The surface that this nanobody covers is a patch of short strands and adjoining loops on a carboxypeptidase-like regulatory domain-containing protein from Chitinophagaceae. All structures and binding effects described here are predictions and may be mistaken.

Target sequence: MQNKQLLFVLLILFFSSRGIAQADSRTLTGIVTTEHGTPIEGVSVQIKGKRYFSGSQADGIYYIPVKESDSVLVFRYAGYNTQEVKITGEREYNISLRKKTPQFASSFR

Starting nanobody: QVQLVESGGGLVQAGGSLRLSCAASGFTSSIFLMAWYRQAPGKEREWVAAIQVKSGDTKYADSVKGRFTISRDNAKNTVYLQMNSLKPEDTAVYYCYVVVRGIYWGQGTQVTVSA

Co-folded model of the target and the binder:
Amino acid sequence: MQNKQLLFVLLILFFSSRGIAQADSRTLTGIVTTEHGTPIEGVSVQIKGKRYFSGSQADGIYYIPVKESDSVLVFRYAGYNTQEVKITGEREYNISLRKKTPQFASSFR
Amino acid sequence: QVQLVESGGGLVQAGGSLRLSCAASGFTSSIFLMAWYRQAPGKEREWVAAIQVKSGDTKYADSVKGRFTISRDNAKNTVYLQMNSLKPEDTAVYYCYVVVRGIYWGQGTQVTVSA
């Protein structure tokens, strides 16, 4: 009885601690900053064509799991130009976002 | 150990020039961006200039455009700030600023511009 319970607990802990969903994915990371180098919190980081997204943290650092078939990261933040970055096999992608140039409201309604 | 060593500060007359240097060492990852910030007494620290390492793209605060030039040594992780046509309002402690995946500040170098 005790040996069967111990073996079952060890099997559960073993599966839980090893993380099963790693077969065909990897995690990309980097920092998102202004052109001045200031970290930006809350930048949307998304795989192009997919609904899933991650966000940059208070230090500007983000993490996003990707599959081998994924090819483009999209960085969005209000008031800044959206930037697309090709995934080239590296794990670290550091990005500066450029503020949008203001346009006069007479051109838009 | 990560180290940022600033040099080139000092006292100069208005209209004069100074060249600041910041040597970065001990980083295990590629530097993404290098910049200069400054802080005058009683004021908030403000951005002055930045350079993106891979592209070489540079940006300047409006108050220094045409007078200051940021550059780096391709062979070393060293960034420079050439400051020309200095004005008393440029008086500040100038800080080196390095972005990798994380933020690193130098300890600062004093620049004083007398009238």

Numbering is sequential along each chain, not by an antibody scheme. Mutations are always in the binder, and each variant is made from and compared with the reference, the best design so far.

The first variant changes Val99 to Arg in CDR3, where valine packs against target Ile31. With this mutation, the reference is predicted to remain by far the better binder. The variant has no reliable pose, probably because a long, charged side chain fits poorly in a tight hydrophobic contact.

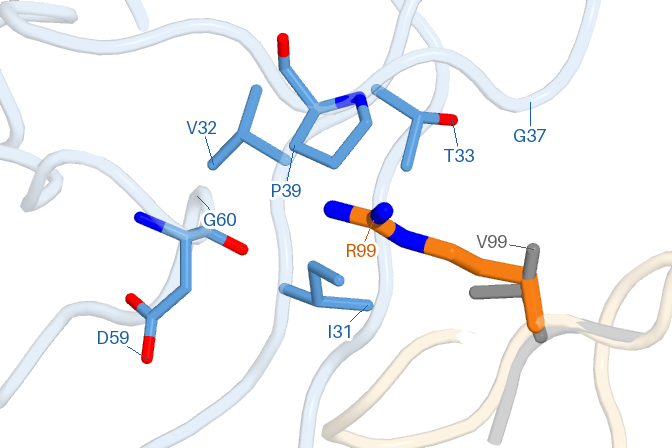
Val99 to Arg, laid onto the earlier design's pose near target Ile31, Thr33 and Gly37, with the old side chain gray, the new one orange and target residues blue. Here and below, any dashes link polar atoms that lie close in one sampled model; the text counts only contacts that most of the models share.

Lys59 to Gly removes a CDR2 side chain that lies against target Glu35 and forms a salt bridge with it. Predicted affinity falls sharply, and the binder's position becomes uncertain. Glycine can supply neither charge nor packing, and may also loosen the backbone.

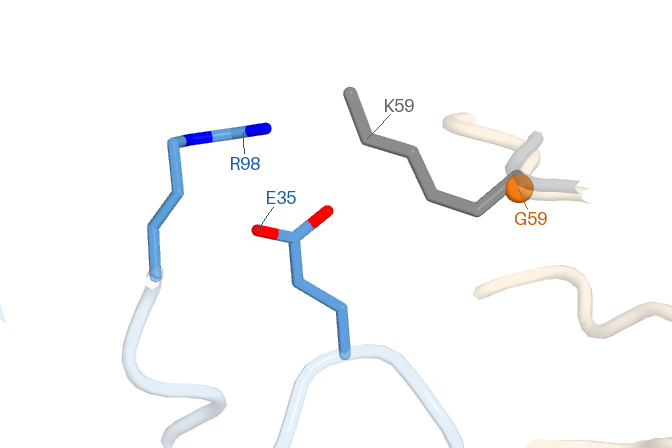
Lys59 to Gly, with target Glu35 and Arg98.

Phe32 to Arg replaces a CDR1 ring that rests on target Asn94, Ile95 and Ser96. According to the structural model, binding decreases greatly. No dependable complex emerges, suggesting that a flexible cation cannot stand in for a flat, nonpolar ring.

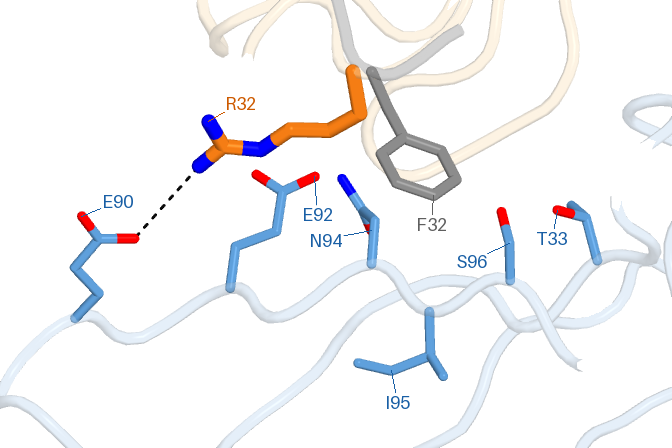
Phe32 to Arg, with target Asn94, Ile95 and Ser96.

Tyr97 in CDR3 packs on target Gly37 and hydrogen-bonds to its backbone. If Tyr97 is mutated to Gln, the reference is expected to bind much better than the variant. The pose is unresolved. Glutamine can form hydrogen bonds, but probably lacks the reach and broad face needed to cover an exposed glycine.

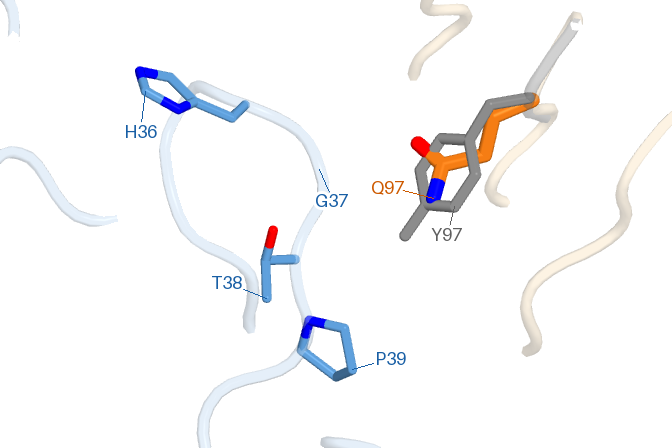
Tyr97 to Gln, with target His36 through Pro39.

Asp57 to Asn neutralizes a CDR2 charge close to the like-charged target Glu35. Modelled affinity holds about steady, so the reference is kept. Asn57 makes no persistent target contact, and binder Gln52 loses its hydrogen bond to target Ser96. The repulsion may be minor, or its relief offset by that loss.

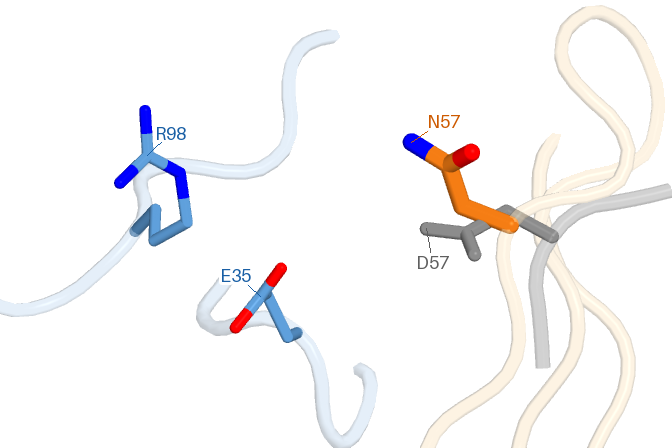
Asp57 to Asn, with target Glu35 and Arg98.

Phe32 to Tyr adds a hydroxyl to the ring lying on target Asn94 through Ser96. The model predicts a large decrease in binding and cannot place the variant with confidence. The added polar group may be hard to accommodate without disturbing the fit.

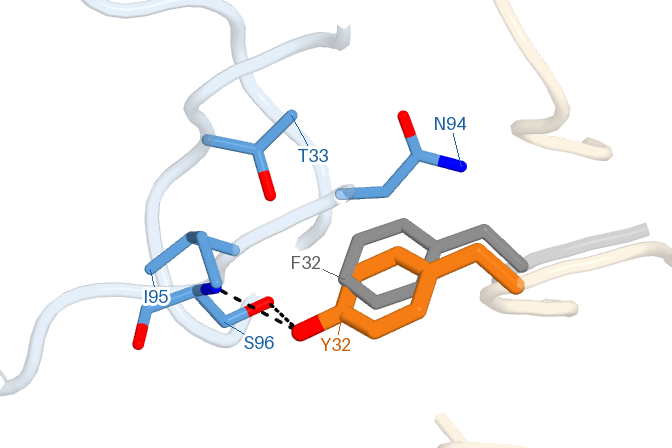
Phe32 to Tyr, with target Thr33 and Asn94 through Ser96.

Phe32 to Asn puts a small amide in place of the same ring. The reference is predicted to be much the stronger binder. The variant finds no settled orientation, plausibly because asparagine gives up most of the nonpolar contact area.

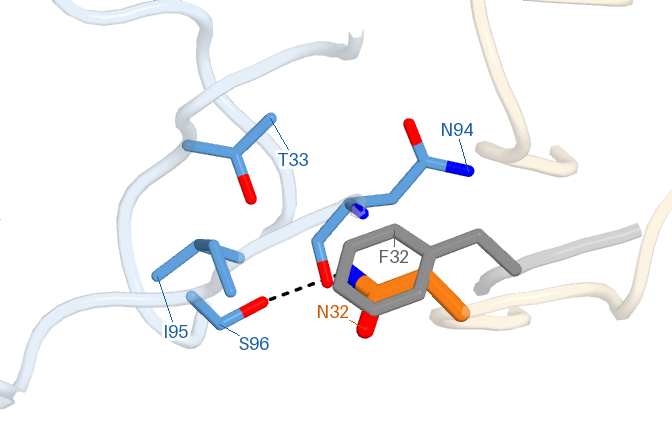
Phe32 to Asn, with target Thr33 and Asn94 through Ser96.

Val99 to Ile lengthens the side chain touching target Ile31 by one carbon. Computed affinity falls steeply, and no trustworthy pose results. Since isoleucine preserves hydrophobicity, limited space is the likeliest explanation common to it and arginine.

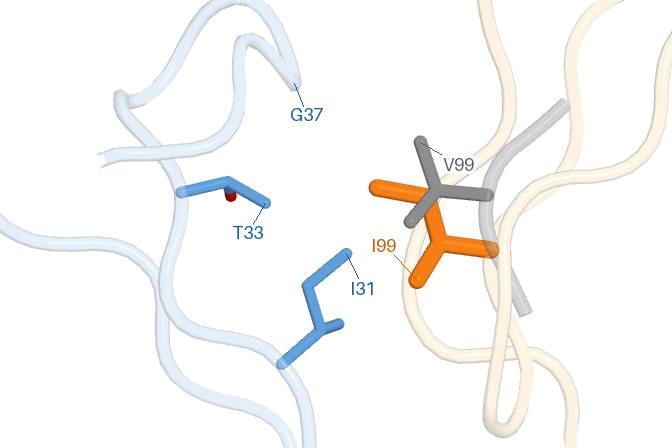
Val99 to Ile, with target Ile31, Thr33 and Gly37.

Leu33 to Met alters a CDR1 residue that packs against target Gly37. According to the model, binding increases, and this variant becomes the reference. Met33 keeps that contact and also reaches target Glu35, while binder Val99 now touches Gly37 too. An unbranched, flexible chain probably lets the loop seat more closely.

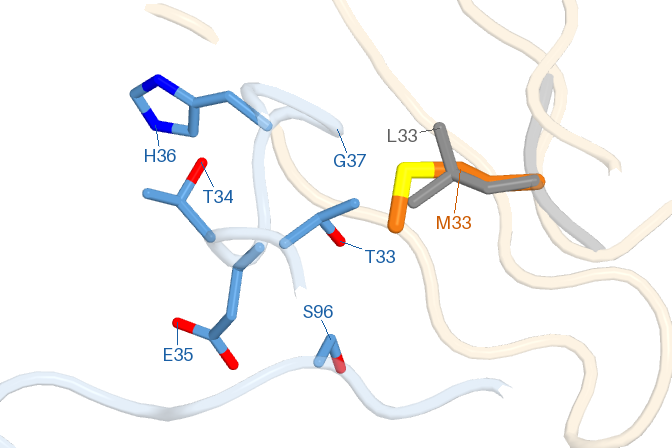
Leu33 to Met, with target Thr33 through Gly37 and Ser96.

Arg101 in CDR3 hydrogen-bonds to target Thr29 and Tyr63, packs on Thr29, Gly30, Ile61 and Glu92, and forms a salt bridge with Glu92. If Arg101 is mutated to Tyr, the reference is expected to outperform the variant by a wide margin. The binding mode becomes unclear. A neutral, rigid ring is unlikely to reproduce arginine's network of polar contacts.

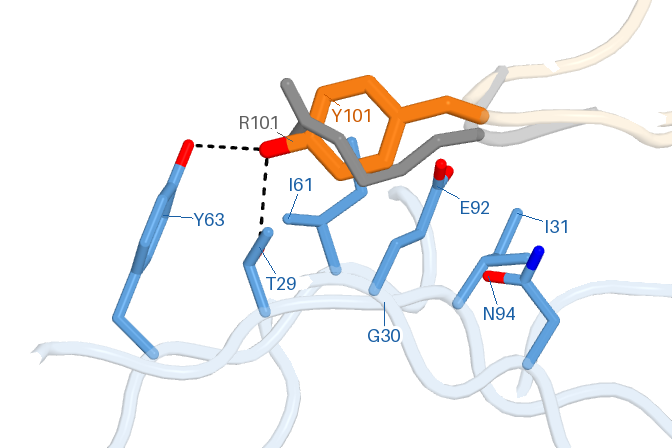
Arg101 to Tyr, with target Thr29, Ile61, Tyr63 and Glu92.

Gly102 to Arg adds a side chain where CDR3 only grazes target Ile31. Predicted affinity falls. Arg102 finds no lasting partner on the target, so the contacts do not explain the decline; the loop may depend on glycine's backbone freedom.

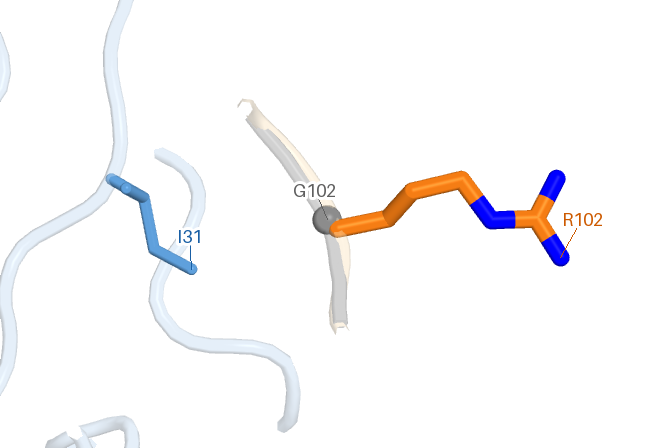
Gly102 to Arg, with target Ile31.

Tyr97 to Arg replaces the ring that covers target Gly37 and bonds to its backbone. In the model, binding decreases greatly and the placement is unreliable. As with glutamine, hydrogen-bonding capacity alone appears not to substitute for tyrosine's shape.

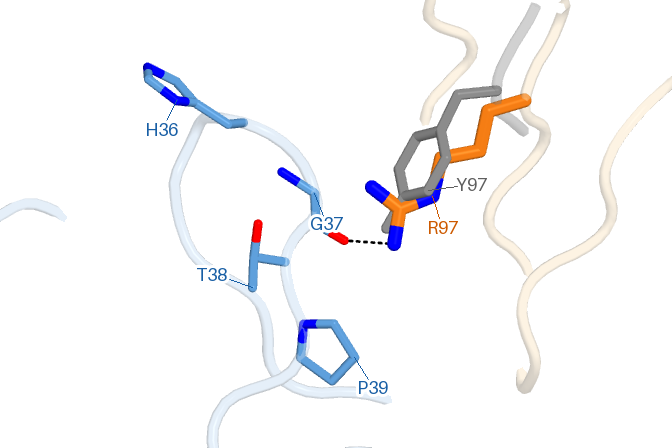
Tyr97 to Arg, with target His36 through Pro39.

Met33 to Trp enlarges the residue lying against target Glu35 and Gly37. The reference is predicted to remain far the better binder, and no convincing pose is obtained. The rigid indole is probably too bulky for a space that accepts leucine and methionine.

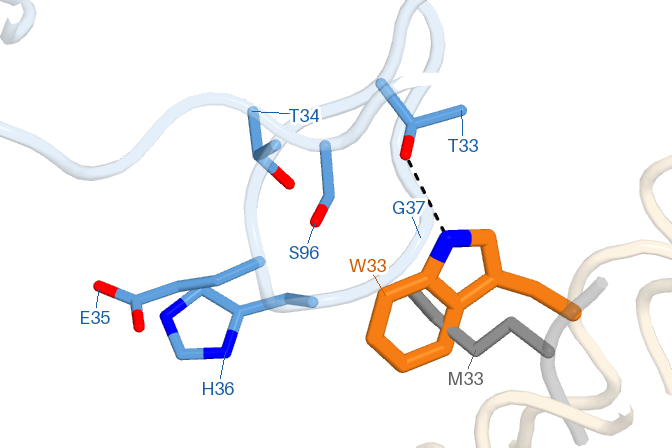
Met33 to Trp, with target Thr33 through Gly37 and Ser96.

Val100 to Ser changes a CDR3 residue whose backbone hydrogen-bonds to target Asn94. Modelled affinity rises, and the mutation is carried forward. Ser100 loses that bond and only brushes target Ile31, and binder Arg101 no longer packs on target Gly30 or Glu92. However, binder Ser30 gains a hydrogen bond to Glu92, and binder Lys54 a salt bridge to target Glu90. The benefit seems indirect, perhaps from a small shift in how the loops sit.

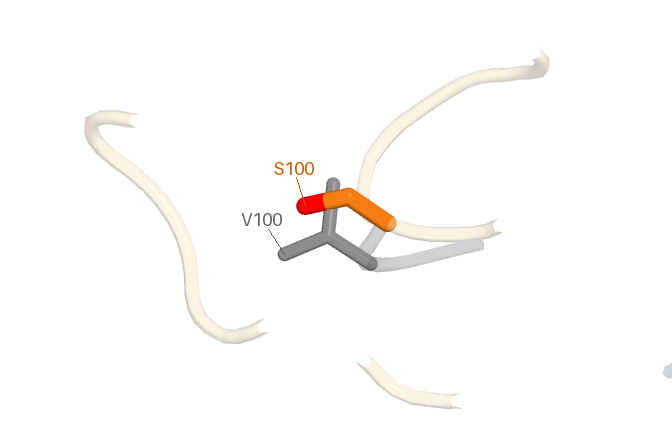
Val100 to Ser, with no target residue near enough to be drawn.

Ile103 to Thr places a smaller, more polar residue where CDR3 meets target Pro39. The model predicts increased binding, making this the new reference. Thr103 still packs on Pro39, and the salt bridge from binder Arg101 to target Glu92, present at the start, is regained. Threonine may preserve the useful contact while letting the loop settle better.

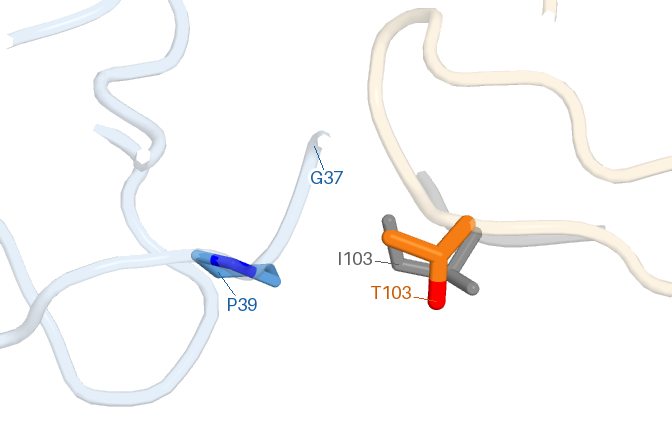
Ile103 to Thr, with target Gly37 and Pro39.

Phe32 to Tyr is now tested in this updated background, where the ring still covers target Asn94 through Ser96. The reference is expected to remain the better binder, though by less than in the earlier test. Tyr32 packs on Asn94 and Ile95 and hydrogen-bonds to Ser96, including its backbone, but binder Ser30 and Arg101 lose their bonds to target Glu92. Accommodating the hydroxyl appears to cost more than its new bonds return.

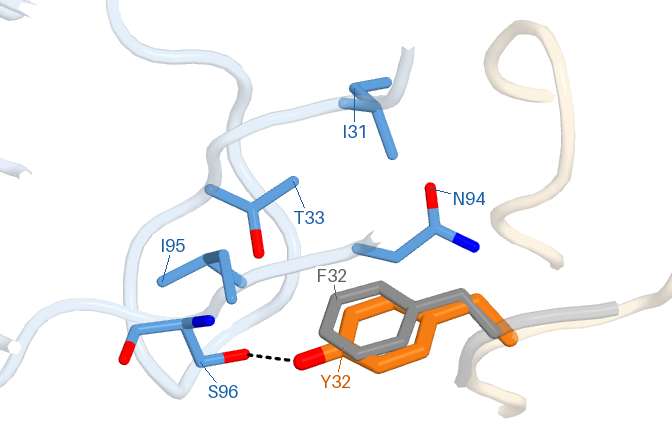
Phe32 to Tyr, with target Ile31, Thr33 and Asn94 through Ser96.

Gln52 to Lys introduces a charge at a CDR2 position that hydrogen-bonds to target Ser96. Computed affinity rises, and the variant becomes the reference. Lys52 keeps the bond, while binder Arg101 loses its salt bridge to target Glu92. The contacts alone do not explain the gain, although a positive charge near target Glu35 may help.

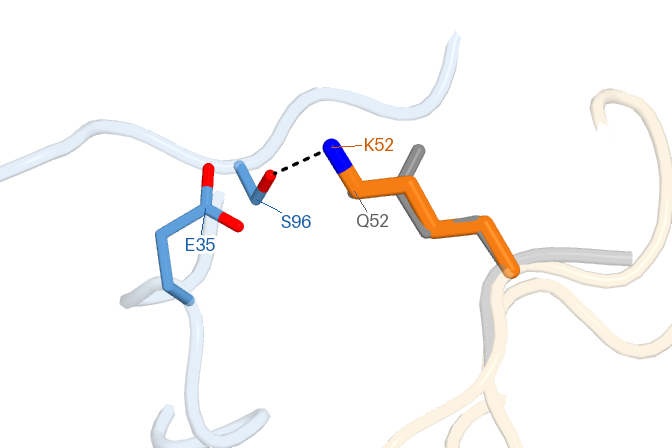
Gln52 to Lys, with target Glu35 and Ser96.

Lys52 to Tyr exchanges that partner of target Ser96 for an aromatic residue. According to the model, binding decreases, and lysine is retained. Tyr52 packs on Ser96 and hydrogen-bonds to both it and the backbone of target Glu35, while binder Met33 gains contact with target His36. These additions do not account for the decline, which may reflect the lost charge or flexibility.

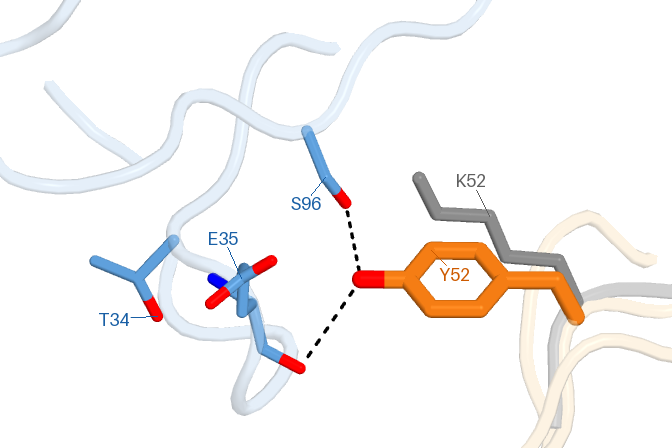
Lys52 to Tyr, with target Thr34, Glu35 and Ser96.

The best design overall combines Leu33 to Met, Gln52 to Lys, Val100 to Ser and Ile103 to Thr. It has a confidently modelled interface and is predicted to bind far better than the starting nanobody.

Final nanobody: QVQLVESGGGLVQAGGSLRLSCAASGFTSSIFMMAWYRQAPGKEREWVAAIKVKSGDTKYADSVKGRFTISRDNAKNTVYLQMNSLKPEDTAVYYCYVVSRGTYWGQGTQVTVSA

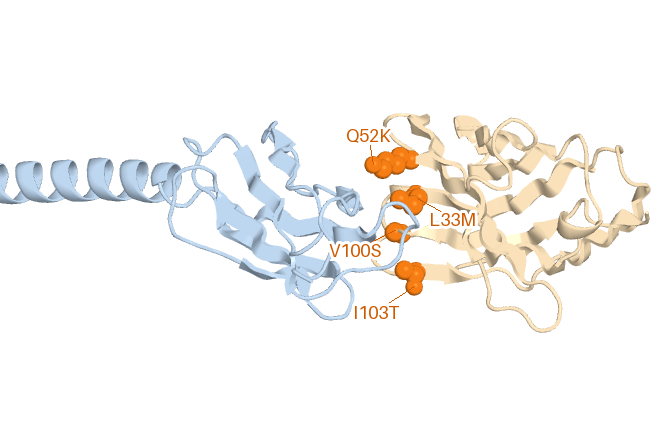
The final complex, with the target pale blue, the binder pale orange and side chains that differ from the start shown as orange spheres.

The predictions favor a binder that fits closely around the target's Glu35 to Pro39 loop and the neighboring strands. The core calls for binder Phe32 on target Asn94 through Ser96, Tyr97 on Gly37, a compact Val99 against Ile31, and Arg101 bonding to Thr29 and Tyr63. Binder framework residues Tyr37 and Trp47 meet target His36, but are not varied here. Lys59 is strongly preferred to glycine, although its salt bridge to target Glu35 is absent from the final model.

Around that core, the predictions favor flexible methionine at binder position 33, lysine at 52, small polar residues at 100 and 103, and glycine at 102, with binder Ser30 and Lys54 engaging target Glu92 and Glu90. They disfavor extra bulk at 99, tryptophan at 33, polar substitutes for Phe32, and loss of the Tyr97 ring or the Arg101 side chain. Additional hydrogen bonds, as the tyrosines at 32 and 52 show, do not by themselves improve predicted binding.